Biochemist: The starting design is an antibody Fv against small ribosomal subunit protein eS24 from Sulfolobus acidocaldarius.

Target: MSQQIKIKVSDKVEGIVERDIQNNVANRRELYIKLFHIGSGTPSRKELVKAIASTFSTAEDLVVVKKVFTNYGSGISYARVNVYKDKDSLQKLEPQYLIGRDTGQKIKKGGKSAQKQQ

Starting design: VH: QITLKESGPTLVKPTQTLTLTCTFSGFSLSTGGDVDSWIRQPPGKALEWLASIFWFDLKLNNPSLKSRLTVTKDTSKNQVVLTMTNMDPVDTATYYCARDDDDDSPQPLFDIWGQGTLVTVSS VL: DIQMTQSPSSLSTSVGDRVTITCRASQDIDDNLAWYQQKPGKAPKLLIYAADSLQSGVASRFSGSGSGTDFTFTISSLQPEDVATYFCQQVYDVPFTFGQGTKLEIK

Computed backbone of the complex, before any changes:
Amino acid sequence: MSQQIKIKVSDKVEGIVERDIQNNVANRRELYIKLFHIGSGTPSRKELVKAIASTFSTAEDLVVVKKVFTNYGSGISYARVNVYKDKDSLQKLEPQYLIGRDTGQKIKKGGKSAQKQQ
Amino acid sequence: QITLKESGPTLVKPTQTLTLTCTFSGFSLSTGGDVDSWIRQPPGKALEWLASIFWFDLKLNNPSLKSRLTVTKDTSKNQVVLTMTNMDPVDTATYYCARDDDDDSPQPLFDIWGQGTLVTVSS
Amino acid sequence: DIQMTQSPSSLSTSVGDRVTITCRASQDIDDNLAWYQQKPGKAPKLLIYAADSLQSGVASRFSGSGSGTDFTFTISSLQPEDVATYFCQQVYDVPFTFGQGTKLEIK
């Protein structure tokens, strides 16, 4: 009955959704995830985005990883993630550098701008 | 504007239990979205992270002090409370509460600090 | 625990000089590094986060750089009000550990 949503990030990393809050004003789900990683380091933001998008049957560009931190030596990480209903809501509400960091696009925070490389 | 203020005893005897309260002004404590921490600084020494409450009552303590520390959040009083058992003279330090209130950073940070309170542990 | 080693432990220099302080992590922490300023009798103040991002309201003469294990904090032109102790802190892994600090003084 009270089964938690499980997230498979890789063969060595799995997570559970400890909180799942629907925010209808912001058109997003707000996820609080506990991650277990056995014999591997903290999962990357790209790995998390991919796993969360797969778990919730949504596009990767609608997933924003807000914060991640790890309990040293425990193999446990904690992540706060937003999953948006649409790109317009995401773009209005999320800082641009978080969007770039999660997707690999270079958008600098604090007024710095990414330089195009050829 | 958010402000934090530490309160509690300034003198504690060895073996006693210390209770410090961090009171928040300028917003209401919520059950999620923020990180509230206790950090101490012995005179002339480095800062040492003690404990945090992350988001939904996720409580993590510095492993070196784990059995001695309890951190609780009381949203009705807008307070975070540190309890530290079996105080020793080496625990003499300025104790700070601090908050991560910056939603723009992908990493934990401590952008809001209380003024600190010096706690002396002596006979 | 991730240990943070800060260098130098103290520094005395002149107004207008460029100041450089380094911080080394005992393991790769990516860019999970913050810099704080602490004046006597005051709480720390966050200056730099994510290794190189300037906190809102902080003067542009302060900057940070680095990733991995080696990090640098710079004051481009020292001002009298910059006399303080400066700390790095890693936020990659709990427990969040601080450097021992660098005391900055004016000659």
């Amino acid at each position: 009955m009270s089964q938690q949503i499980k997230i498979k990030v890789s063969d060595k990393v799995e997570g559970i959704v400890e909180r799942d809050i629907q925010n209808n004003v912001a058109n997003r789900r707000e996820l609080y995830i506990k991650l277990f990683h056995i014999g591997s380091g903290t999962p990357s933001r790209k790995e998390l985005v991919k796993a969360i998008a797969s778990t919730f049957s949504t596009a990767e560009d609608l997933v924003v990883v807000k914060k991640v931190f790890t309990n040293y030596g425990s193999g446990i990480s904690y992540a706060r993630v937003n999953v948006y209903k649409d790109k317009d809501s995401l773009q209005k509400l999320e800082p641009q550098y978080l969007i770039g960091r999660d997707t690999g696009q270079k958008i600098k925070k604090g007024g710095k701008s990414a330089q195009k490389q050829q | 504007q958010i402000t934090l203020k530490e309160s509690g005893p300034t003198l504690v005897k060895p073996t006693q239990t210390l209770t410090l309260t961090c009171t928040f002004s300028g917003f209401s404590l919520s059950t999620g979205g923020d990180v509230d921490s206790w950090i101490r600084q012995p005179p002339g020494k480095a800062l040492e992270w003690l404990a945090s409450i992350f988001w939904f009552d996720l409580k993590l303590n510095n492993p070196s002090l784990k059995s001695r520390l309890t951190v609780t959040k009381d949203t009705s009083k807008n307070q975070v409370v540190l309890t530290m058992t079996n105080m020793d003279p080496v625990d003499t330090a300025t104790y700070y509460c601090a908050r991560d209130d910056d939603d723009d950073s992908p990493q934990p940070l401590f952008d809001i600090w209380g003024q600190g309170t010096l706690v002396t542990v002596s006979s | 625990d991730i240990q943070m080693t800060q260098s130098p432990s103290s520094l005395s220099t002149s107004v207008g000089d460029r100041v450089t302080i380094t911080c080394r992590a005992s393991q790769d922490i990516d860019d999970n590094l913050a810099w704080y300023q602490q004046k006597p009798g005051k709480a720390p103040k966050l200056l730099i986060y994510a290794a190189d991002s300037l906190q809102s309201g902080v003067a542009s003469r302060f900057s940070g750089s680095g990733s991995g294990t080696d990090f640098t904090f710079t004051i481009s032109s020292l001002q009298p009000e910059d006399v303080a102790t400066y700390f790095c802190q890693q936020v990659y892994d709990v427990p969040f550990t601080f450097g021992q600090g660098t005391k900055l003084e004016i000659k």

How does it sit?

Structural biologist: Heavy-chain CDR-H2 covers a strand surface around target Tyr32, Phe69 and Tyr78. The acidic CDR-H3 meets target Lys66, Lys67 and Arg80, while CDR-L3 follows target Thr70 to Tyr72. All structures and outcomes here are predictions, untested by experiment. Numbering is sequential along each chain, and residues without a chain label are the target's.

Biochemist: What do heavy-chain L60V and S105W do with light-chain S53Y?

Structural biologist: The leucine grazes Phe69, heavy-chain Ser105 hydrogen-bonds to Lys67 through its backbone, and light-chain Ser53 has no steady partner. The prediction is about level. Both new aromatics reach Tyr97 in a shifted pose, without evident benefit.

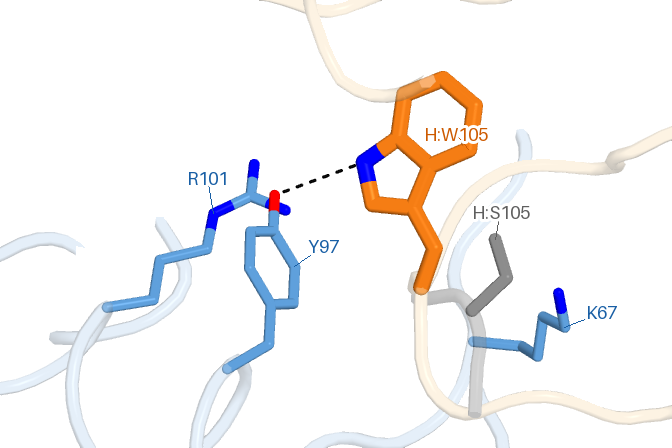
Heavy-chain S105W, old side chain gray and new orange, is shown with target Lys67, Tyr97 and Arg101 in blue. Throughout, dashed lines are the polar contacts of just the one model drawn; the text counts only contacts that most of the models share.

Biochemist: And heavy-chain W55F with light-chain S53N?

Structural biologist: The tryptophan spans Tyr32, Phe69, Tyr78, Ala79 and Arg80; the serine is free. This mutant comes out behind in the prediction. The pose shifts and asparagine skims the target's tail. Phenylalanine keeps the same partners, but perhaps covers them less fully.

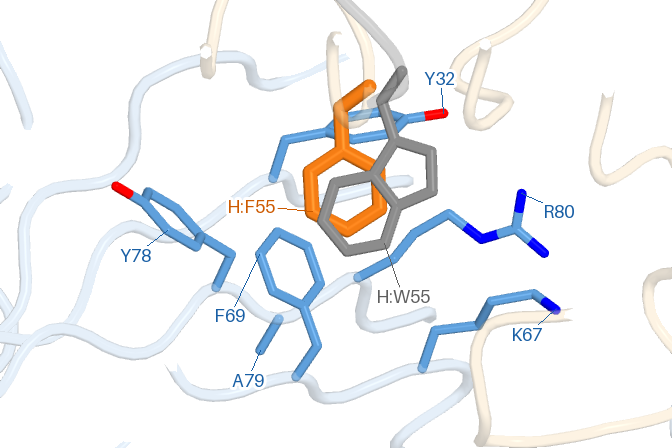
Heavy-chain W55F is shown among target Tyr32, Phe69, Tyr78 and Arg80.

Biochemist: What about heavy-chain F54L with light-chain S53N and V94T?

Structural biologist: The phenylalanine rests on Phe69, the serine is free, and the valine touches Asn71 and makes backbone bonds with Thr70 and Tyr72. The modelled interaction gets much stronger, making this the parent sequence. Leucine contacts Phe69 and Tyr78, asparagine meets Tyr97, and threonine keeps the Thr70 bond. Heavy-chain Val35 and Leu60 also settle onto Phe69, possibly because leucine leaves room, though no swap is isolated.

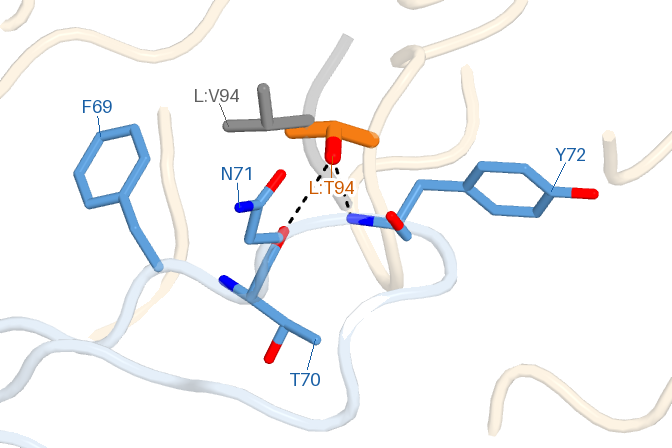
Light-chain V94T appears beside target Thr70, Asn71 and Tyr72.

Biochemist: How do heavy-chain D104Y and P106K fare?

Structural biologist: The aspartate touches Pro95 and pairs with Lys109; the proline contacts Arg45, Leu98 and the Val68 backbone. In the prediction, the pair comes out behind. Tyrosine reaches Lys116 and lysine pairs with target Asp102, but losing the Lys109 and Val68 links may cost more.

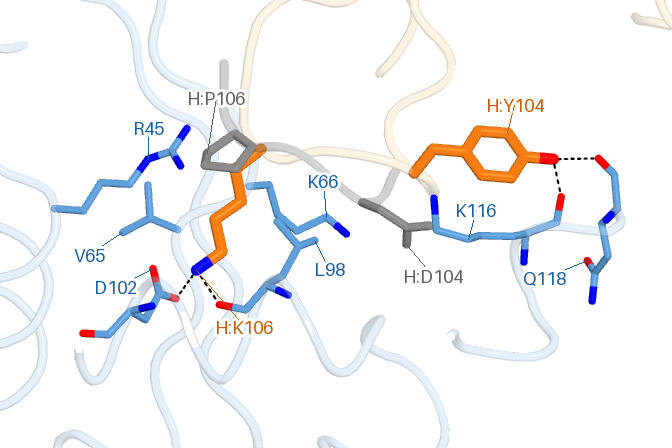
Heavy-chain P106K and D104Y are shown with target Arg45, Asp102 and Lys116.

Biochemist: And heavy-chain L58F with light-chain T94L?

Structural biologist: The leucine lies against Tyr78, and the threonine bonds backbone to backbone with Thr70. The modelled interaction gets weaker. Phenylalanine adds Glu18, while the new leucine touches Asn71 without the Thr70 bond, plausibly loosening that edge.

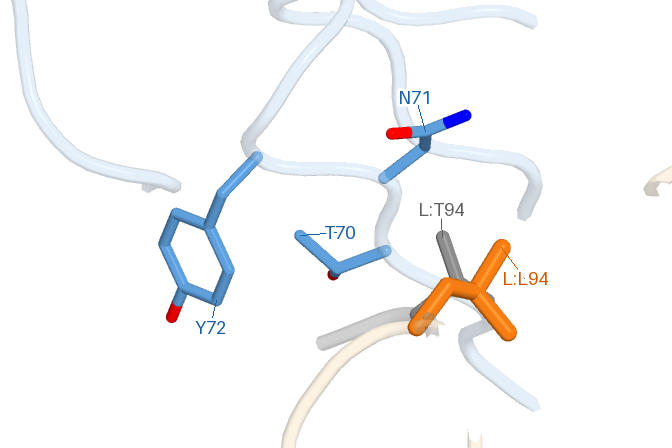
Light-chain T94L appears beside target Thr70, Asn71 and Tyr72.

Biochemist: What happens with light-chain D52S and D93S?

Structural biologist: The first aspartate pairs with Lys106; the second only brushes Thr70. This mutant comes out ahead in the prediction and becomes the parent sequence. Light-chain Ser52 has no steady contact, but light-chain Ser93 nestles against Thr70 and Tyr72, where a small neutral residue may fit more easily.

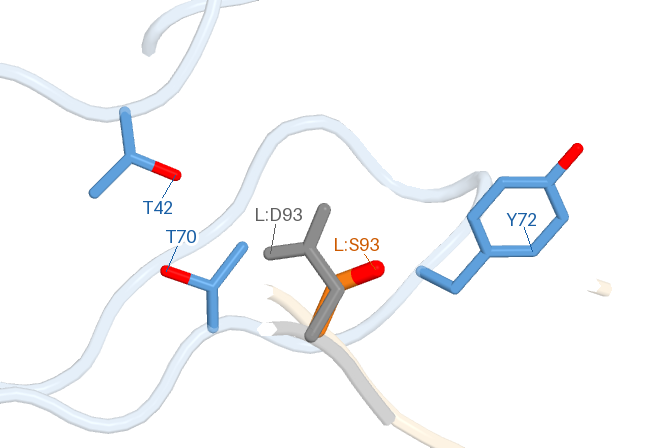
Light-chain D93S is shown with target Thr42, Thr70 and Tyr72.

Biochemist: What about heavy-chain G33Y with light-chain S56E?

Structural biologist: The glycine grazes Arg80, and the serine Lys109 and Gly111. Here the modelled interaction gets much weaker. Glutamate stays peripheral, while tyrosine reaches Glu30, Tyr32 and Arg80. Its bulk may displace CDR-H2, since the pose shifts and that loop loses Ala79 and Arg19.

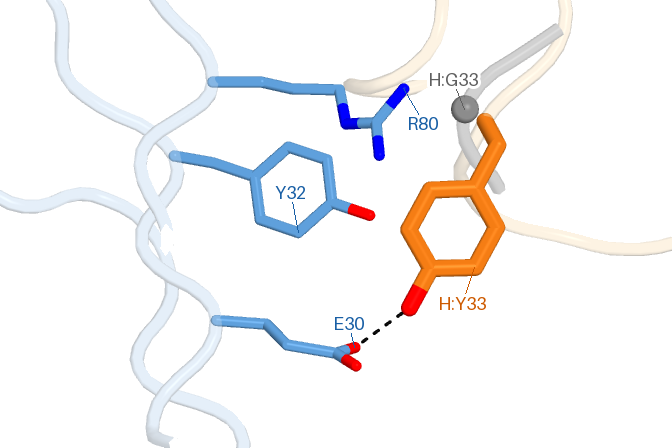
Heavy-chain G33Y appears with target Glu30, Tyr32 and Arg80.

Biochemist: And heavy-chain W55V with light-chain Y49V and S93M?

Structural biologist: Tryptophan covers the aromatic patch, tyrosine touches Lys109, and serine meets Thr70 and Tyr72. The prediction puts this mutant far behind. In a shifted pose, heavy-chain Val55 keeps only Tyr32 and Tyr78, light-chain Val49 loses contact, and methionine retains Tyr72. Lost aromatic coverage probably contributes.

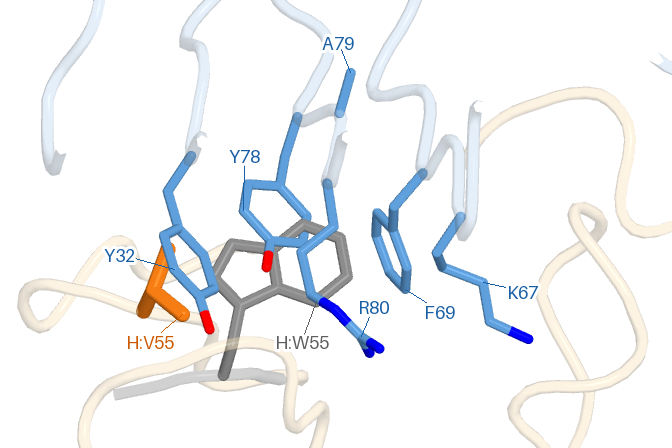
Heavy-chain W55V is shown among target Tyr32, Phe69 and Tyr78.

Biochemist: What comes of heavy-chain D104K with light-chain T94A?

Structural biologist: The aspartate contacts Pro95 and Tyr97; the threonine bonds with Thr70, Asn71 and Tyr72. The modelled interaction hardly changes. Lysine and alanine keep backbone bonds to Tyr97 and Thr70 respectively, suggesting neither old side chain is essential.

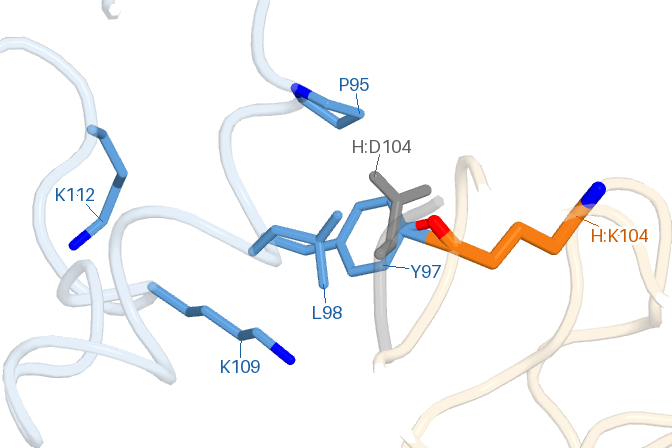
Heavy-chain D104K appears with target Pro95, Tyr97 and Lys109.

Biochemist: And heavy-chain S105M with light-chain S93H and P95W?

Structural biologist: Heavy-chain Ser105 bonds to Lys67, light-chain Ser93 meets Thr70 and Tyr72, and the proline skims Tyr72. This comes out about even in the prediction. Those contacts persist, methionine adds Lys112, and tryptophan leans on Tyr72, so these sites seem to tolerate bulk.

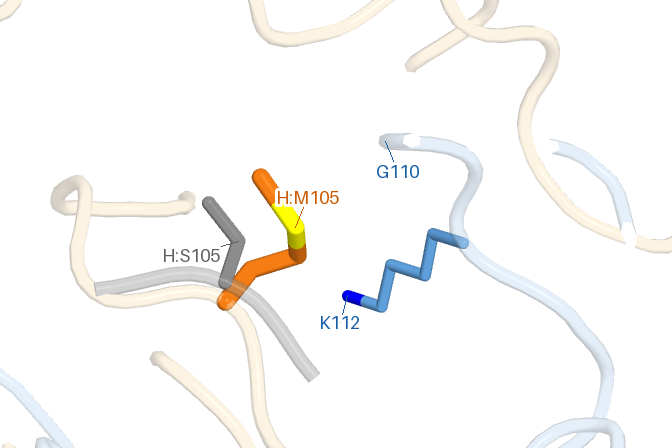
Heavy-chain S105M is shown near target Gly110 and Lys112.

Biochemist: How about heavy-chain W55Y, S105M and P106M?

Structural biologist: Tryptophan spans its patch, while serine and proline make backbone bonds to Lys67 and Val68. The modelled interaction gets far weaker. Both methionines keep those bonds and add packing, but tyrosine holds only Tyr32, which is the likelier problem.

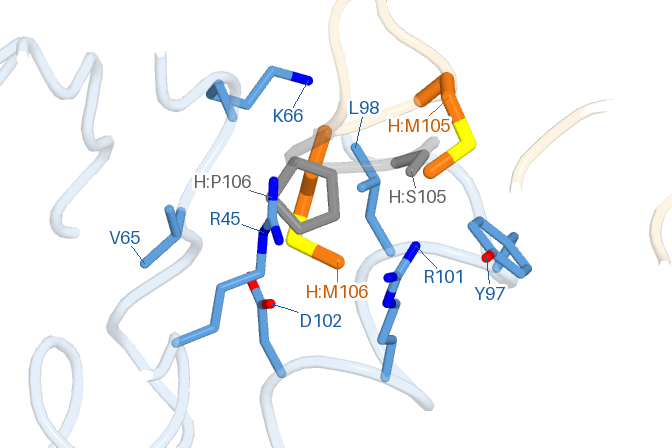
Heavy-chain P106M and S105M appear with target Arg45, Tyr97 and Leu98.

Biochemist: What do heavy-chain L60M and D103I do?

Structural biologist: The leucine touches Phe69, Asn71 and Tyr78; the aspartate meets Pro95 and bonds to Lys66 through its backbone. The mutant falls behind in the prediction. Methionine adds Thr70 and isoleucine meets Arg80, but CDR-H3 loses backbone bonds to Lys66 and Val68, which may outweigh that packing.

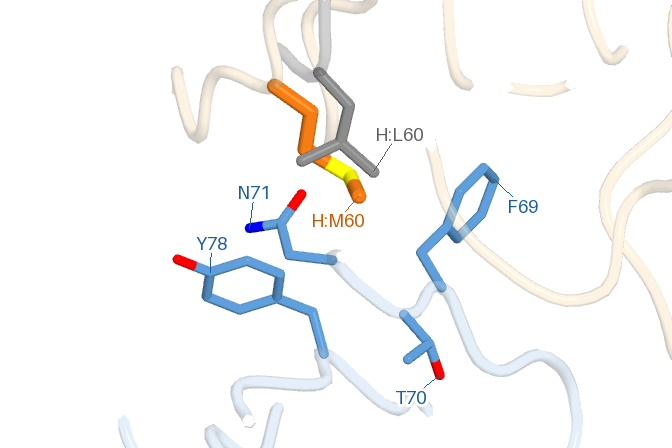
Heavy-chain L60M is shown with target Phe69, Thr70, Asn71 and Tyr78.

Biochemist: And heavy-chain L60N and D104W with light-chain Y49D?

Structural biologist: The leucine has those same partners, the aspartate contacts Pro95 and Tyr97, and the tyrosine Lys109. Predicted strength stays about the same. Asparagine bonds to Asn71, tryptophan reaches Lys112, and the new aspartate pairs with Arg101 and Lys109. Lost packing elsewhere on Phe69 and Lys67 may offset this.

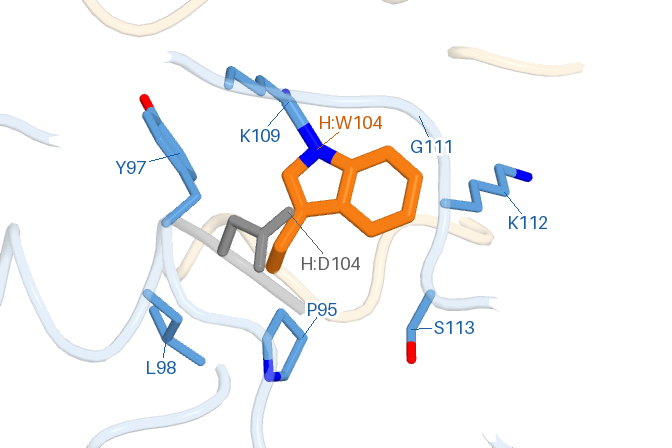
Heavy-chain D104W appears with target Pro95, Tyr97, Lys109 and Lys112.

Biochemist: What about heavy-chain D103Q and D104V?

Structural biologist: Both aspartates touch Pro95, and their backbones bond to Lys66 and Tyr97 respectively. This mutant comes out slightly ahead in the prediction and becomes the parent sequence. Glutamine keeps the Lys66 bond, and valine meets Gln96 and Ile107. The shifted pose lets heavy-chain Asp102 pair with Lys67, which may help.

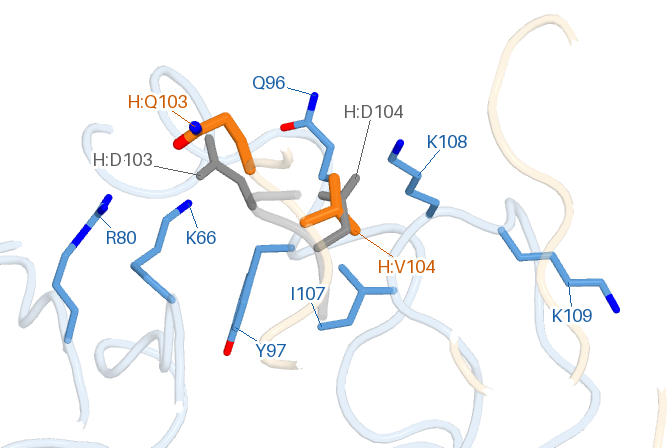
Heavy-chain D104V and D103Q are shown with target Lys66, Gln96 and Ile107.

Biochemist: And heavy-chain L54F with V104D?

Structural biologist: The leucine rests on Phe69, the valine on Gln96 and Ile107. The modelled interaction gets much weaker. The pose shifts, phenylalanine still touches Phe69, and aspartate pairs with Lys66 but nears the like-charged Glu94. Since the earlier step introducing valine gained little, I suspect the phenylalanine's bulk: heavy-chain Val35 now loses Phe69.

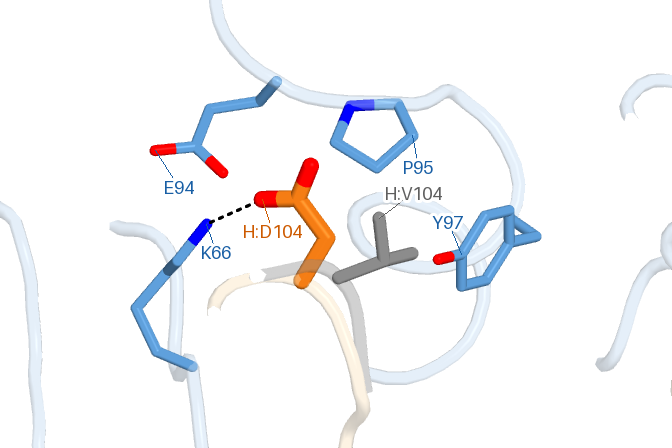
Heavy-chain V104D appears with target Lys66, Glu94 and Tyr97, the old binder laid onto the new pose.

Biochemist: How do light-chain N53E and T94I fare?

Structural biologist: The asparagine grazes Ile107; the threonine bonds along Thr70 to Tyr72. The prediction is essentially unchanged, though the pose moves. Glutamate meets Gly104, and isoleucine touches Asn71 while keeping the Thr70 backbone bond, which may be what counts.

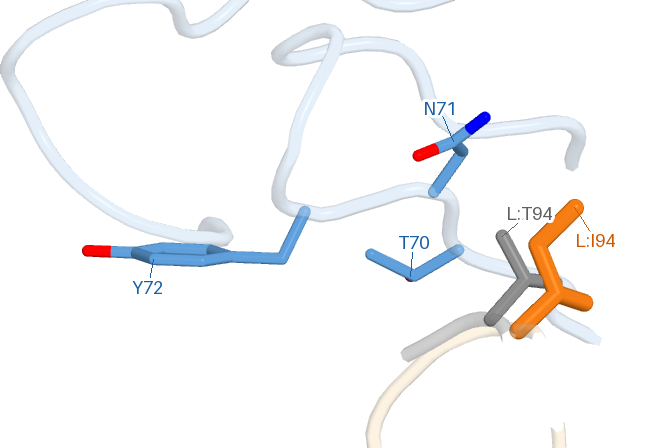
Light-chain T94I is shown beside target Thr70, Asn71 and Tyr72.

Biochemist: What about heavy-chain D100Y and D102Q with light-chain Y92Q?

Structural biologist: Both aspartates form salt bridges with Lys67, and the tyrosine brushes Gly41, Thr42 and Thr70. This mutant comes out far behind in the prediction. Its placement is too uncertain to describe contacts, but removing the charges facing Lys67 is a plausible cause.

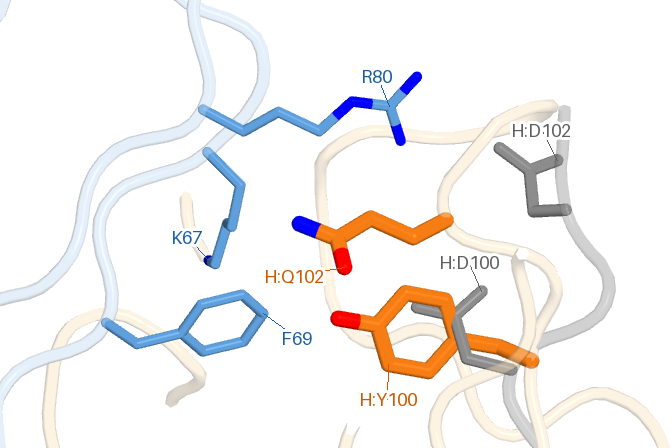
Heavy-chain D102Q and D100Y appear with target Lys67, Phe69 and Arg80, the old binder laid onto the new pose.

Biochemist: And heavy-chain W55F with light-chain D30S and S93D?

Structural biologist: Tryptophan covers its patch, the aspartate lacks a steady partner, and the serine touches Thr70 and Tyr72. The modelled interaction gets far weaker. The new serine skims the tail and the new aspartate meets Asn71 and Tyr72. Phenylalanine keeps only Tyr32 and Tyr78 in a shifted pose, again suggesting inadequate coverage.

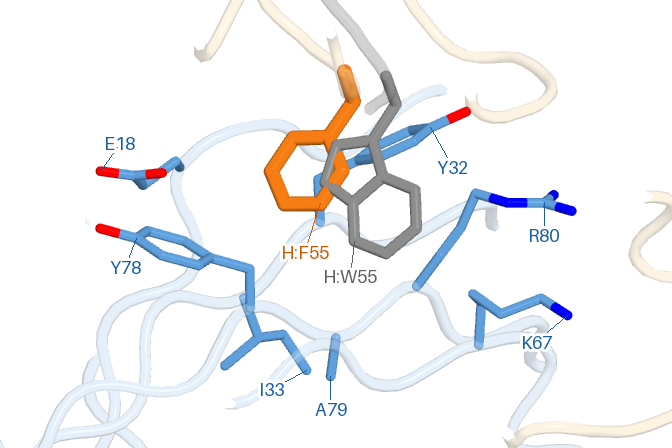
Heavy-chain W55F is shown with target Tyr32, Tyr78 and Arg80.

Biochemist: What happens when heavy-chain W55F accompanies P106V?

Structural biologist: The tryptophan's patch includes Lys67, and the proline bonds to the Val68 backbone. The pair comes out behind in the prediction. Valine keeps that bond and adds Arg45 and Val65. As the pose shifts, phenylalanine misses Lys67 and heavy-chain Leu60 leaves Phe69 and Tyr78, perhaps loosening the core.

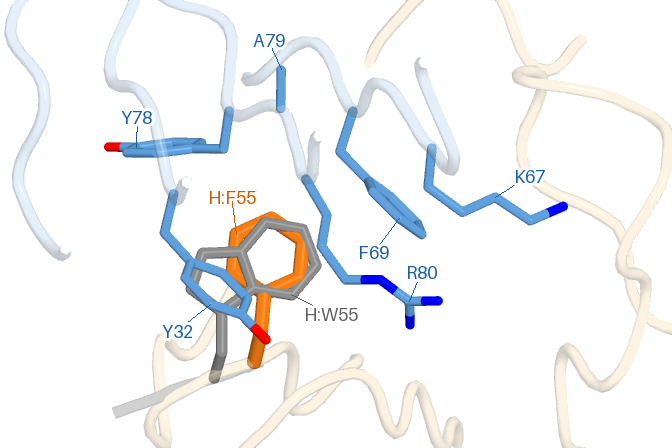
Heavy-chain W55F appears among target Tyr32, Lys67, Phe69 and Tyr78.

Biochemist: Which design leads overall?

Structural biologist: The one with heavy-chain F54L, D103Q and D104V and light-chain D52S, S53N, D93S and V94T. It comes out far ahead of the start in the prediction, with a confidently modelled interface.

Final design: VH: QITLKESGPTLVKPTQTLTLTCTFSGFSLSTGGDVDSWIRQPPGKALEWLASILWFDLKLNNPSLKSRLTVTKDTSKNQVVLTMTNMDPVDTATYYCARDDDQVSPQPLFDIWGQGTLVTVSS VL: DIQMTQSPSSLSTSVGDRVTITCRASQDIDDNLAWYQQKPGKAPKLLIYAASNLQSGVASRFSGSGSGTDFTFTISSLQPEDVATYFCQQVYSTPFTFGQGTKLEIK

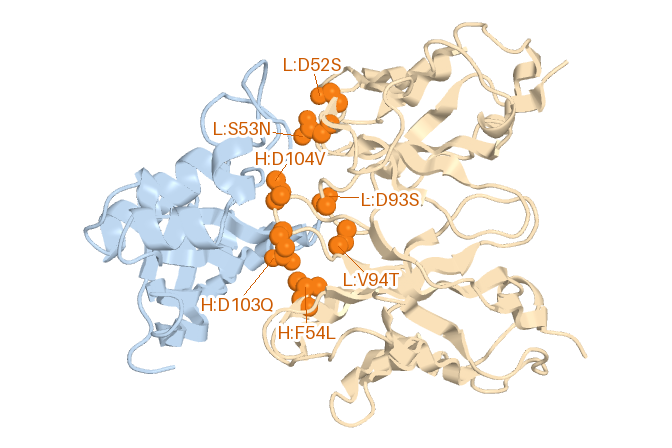
The final complex shows the target in pale blue and the binder in pale orange, with side chains differing from the start as orange spheres.

Biochemist: So what does this target want from a binder?

Structural biologist: The swaps come in groups, so individual preferences are inferences. The predictions favor close hydrophobic coverage of Tyr32, Phe69 and Tyr78, with tryptophan at heavy-chain 55, leucines at heavy-chain 54, 58 and 60, and glycine at heavy-chain 33. They also favor aspartates at heavy-chain 100 and 102 facing Lys67, and CDR-H3 backbone bonds along Lys66 to Val68. Serine suits light-chain 93, while light-chain 94 accepts threonine, alanine or isoleucine, all preserving the Thr70 backbone bond.

Heavy-chain 104 and 105 are more permissive, though extra contacts with the target's tail bring no reliable predicted gain. The predictions argue against shrinking the tryptophan, placing aromatics at heavy-chain 33 or 54, removing the acidic pair, or trading backbone hydrogen bonds for bulk.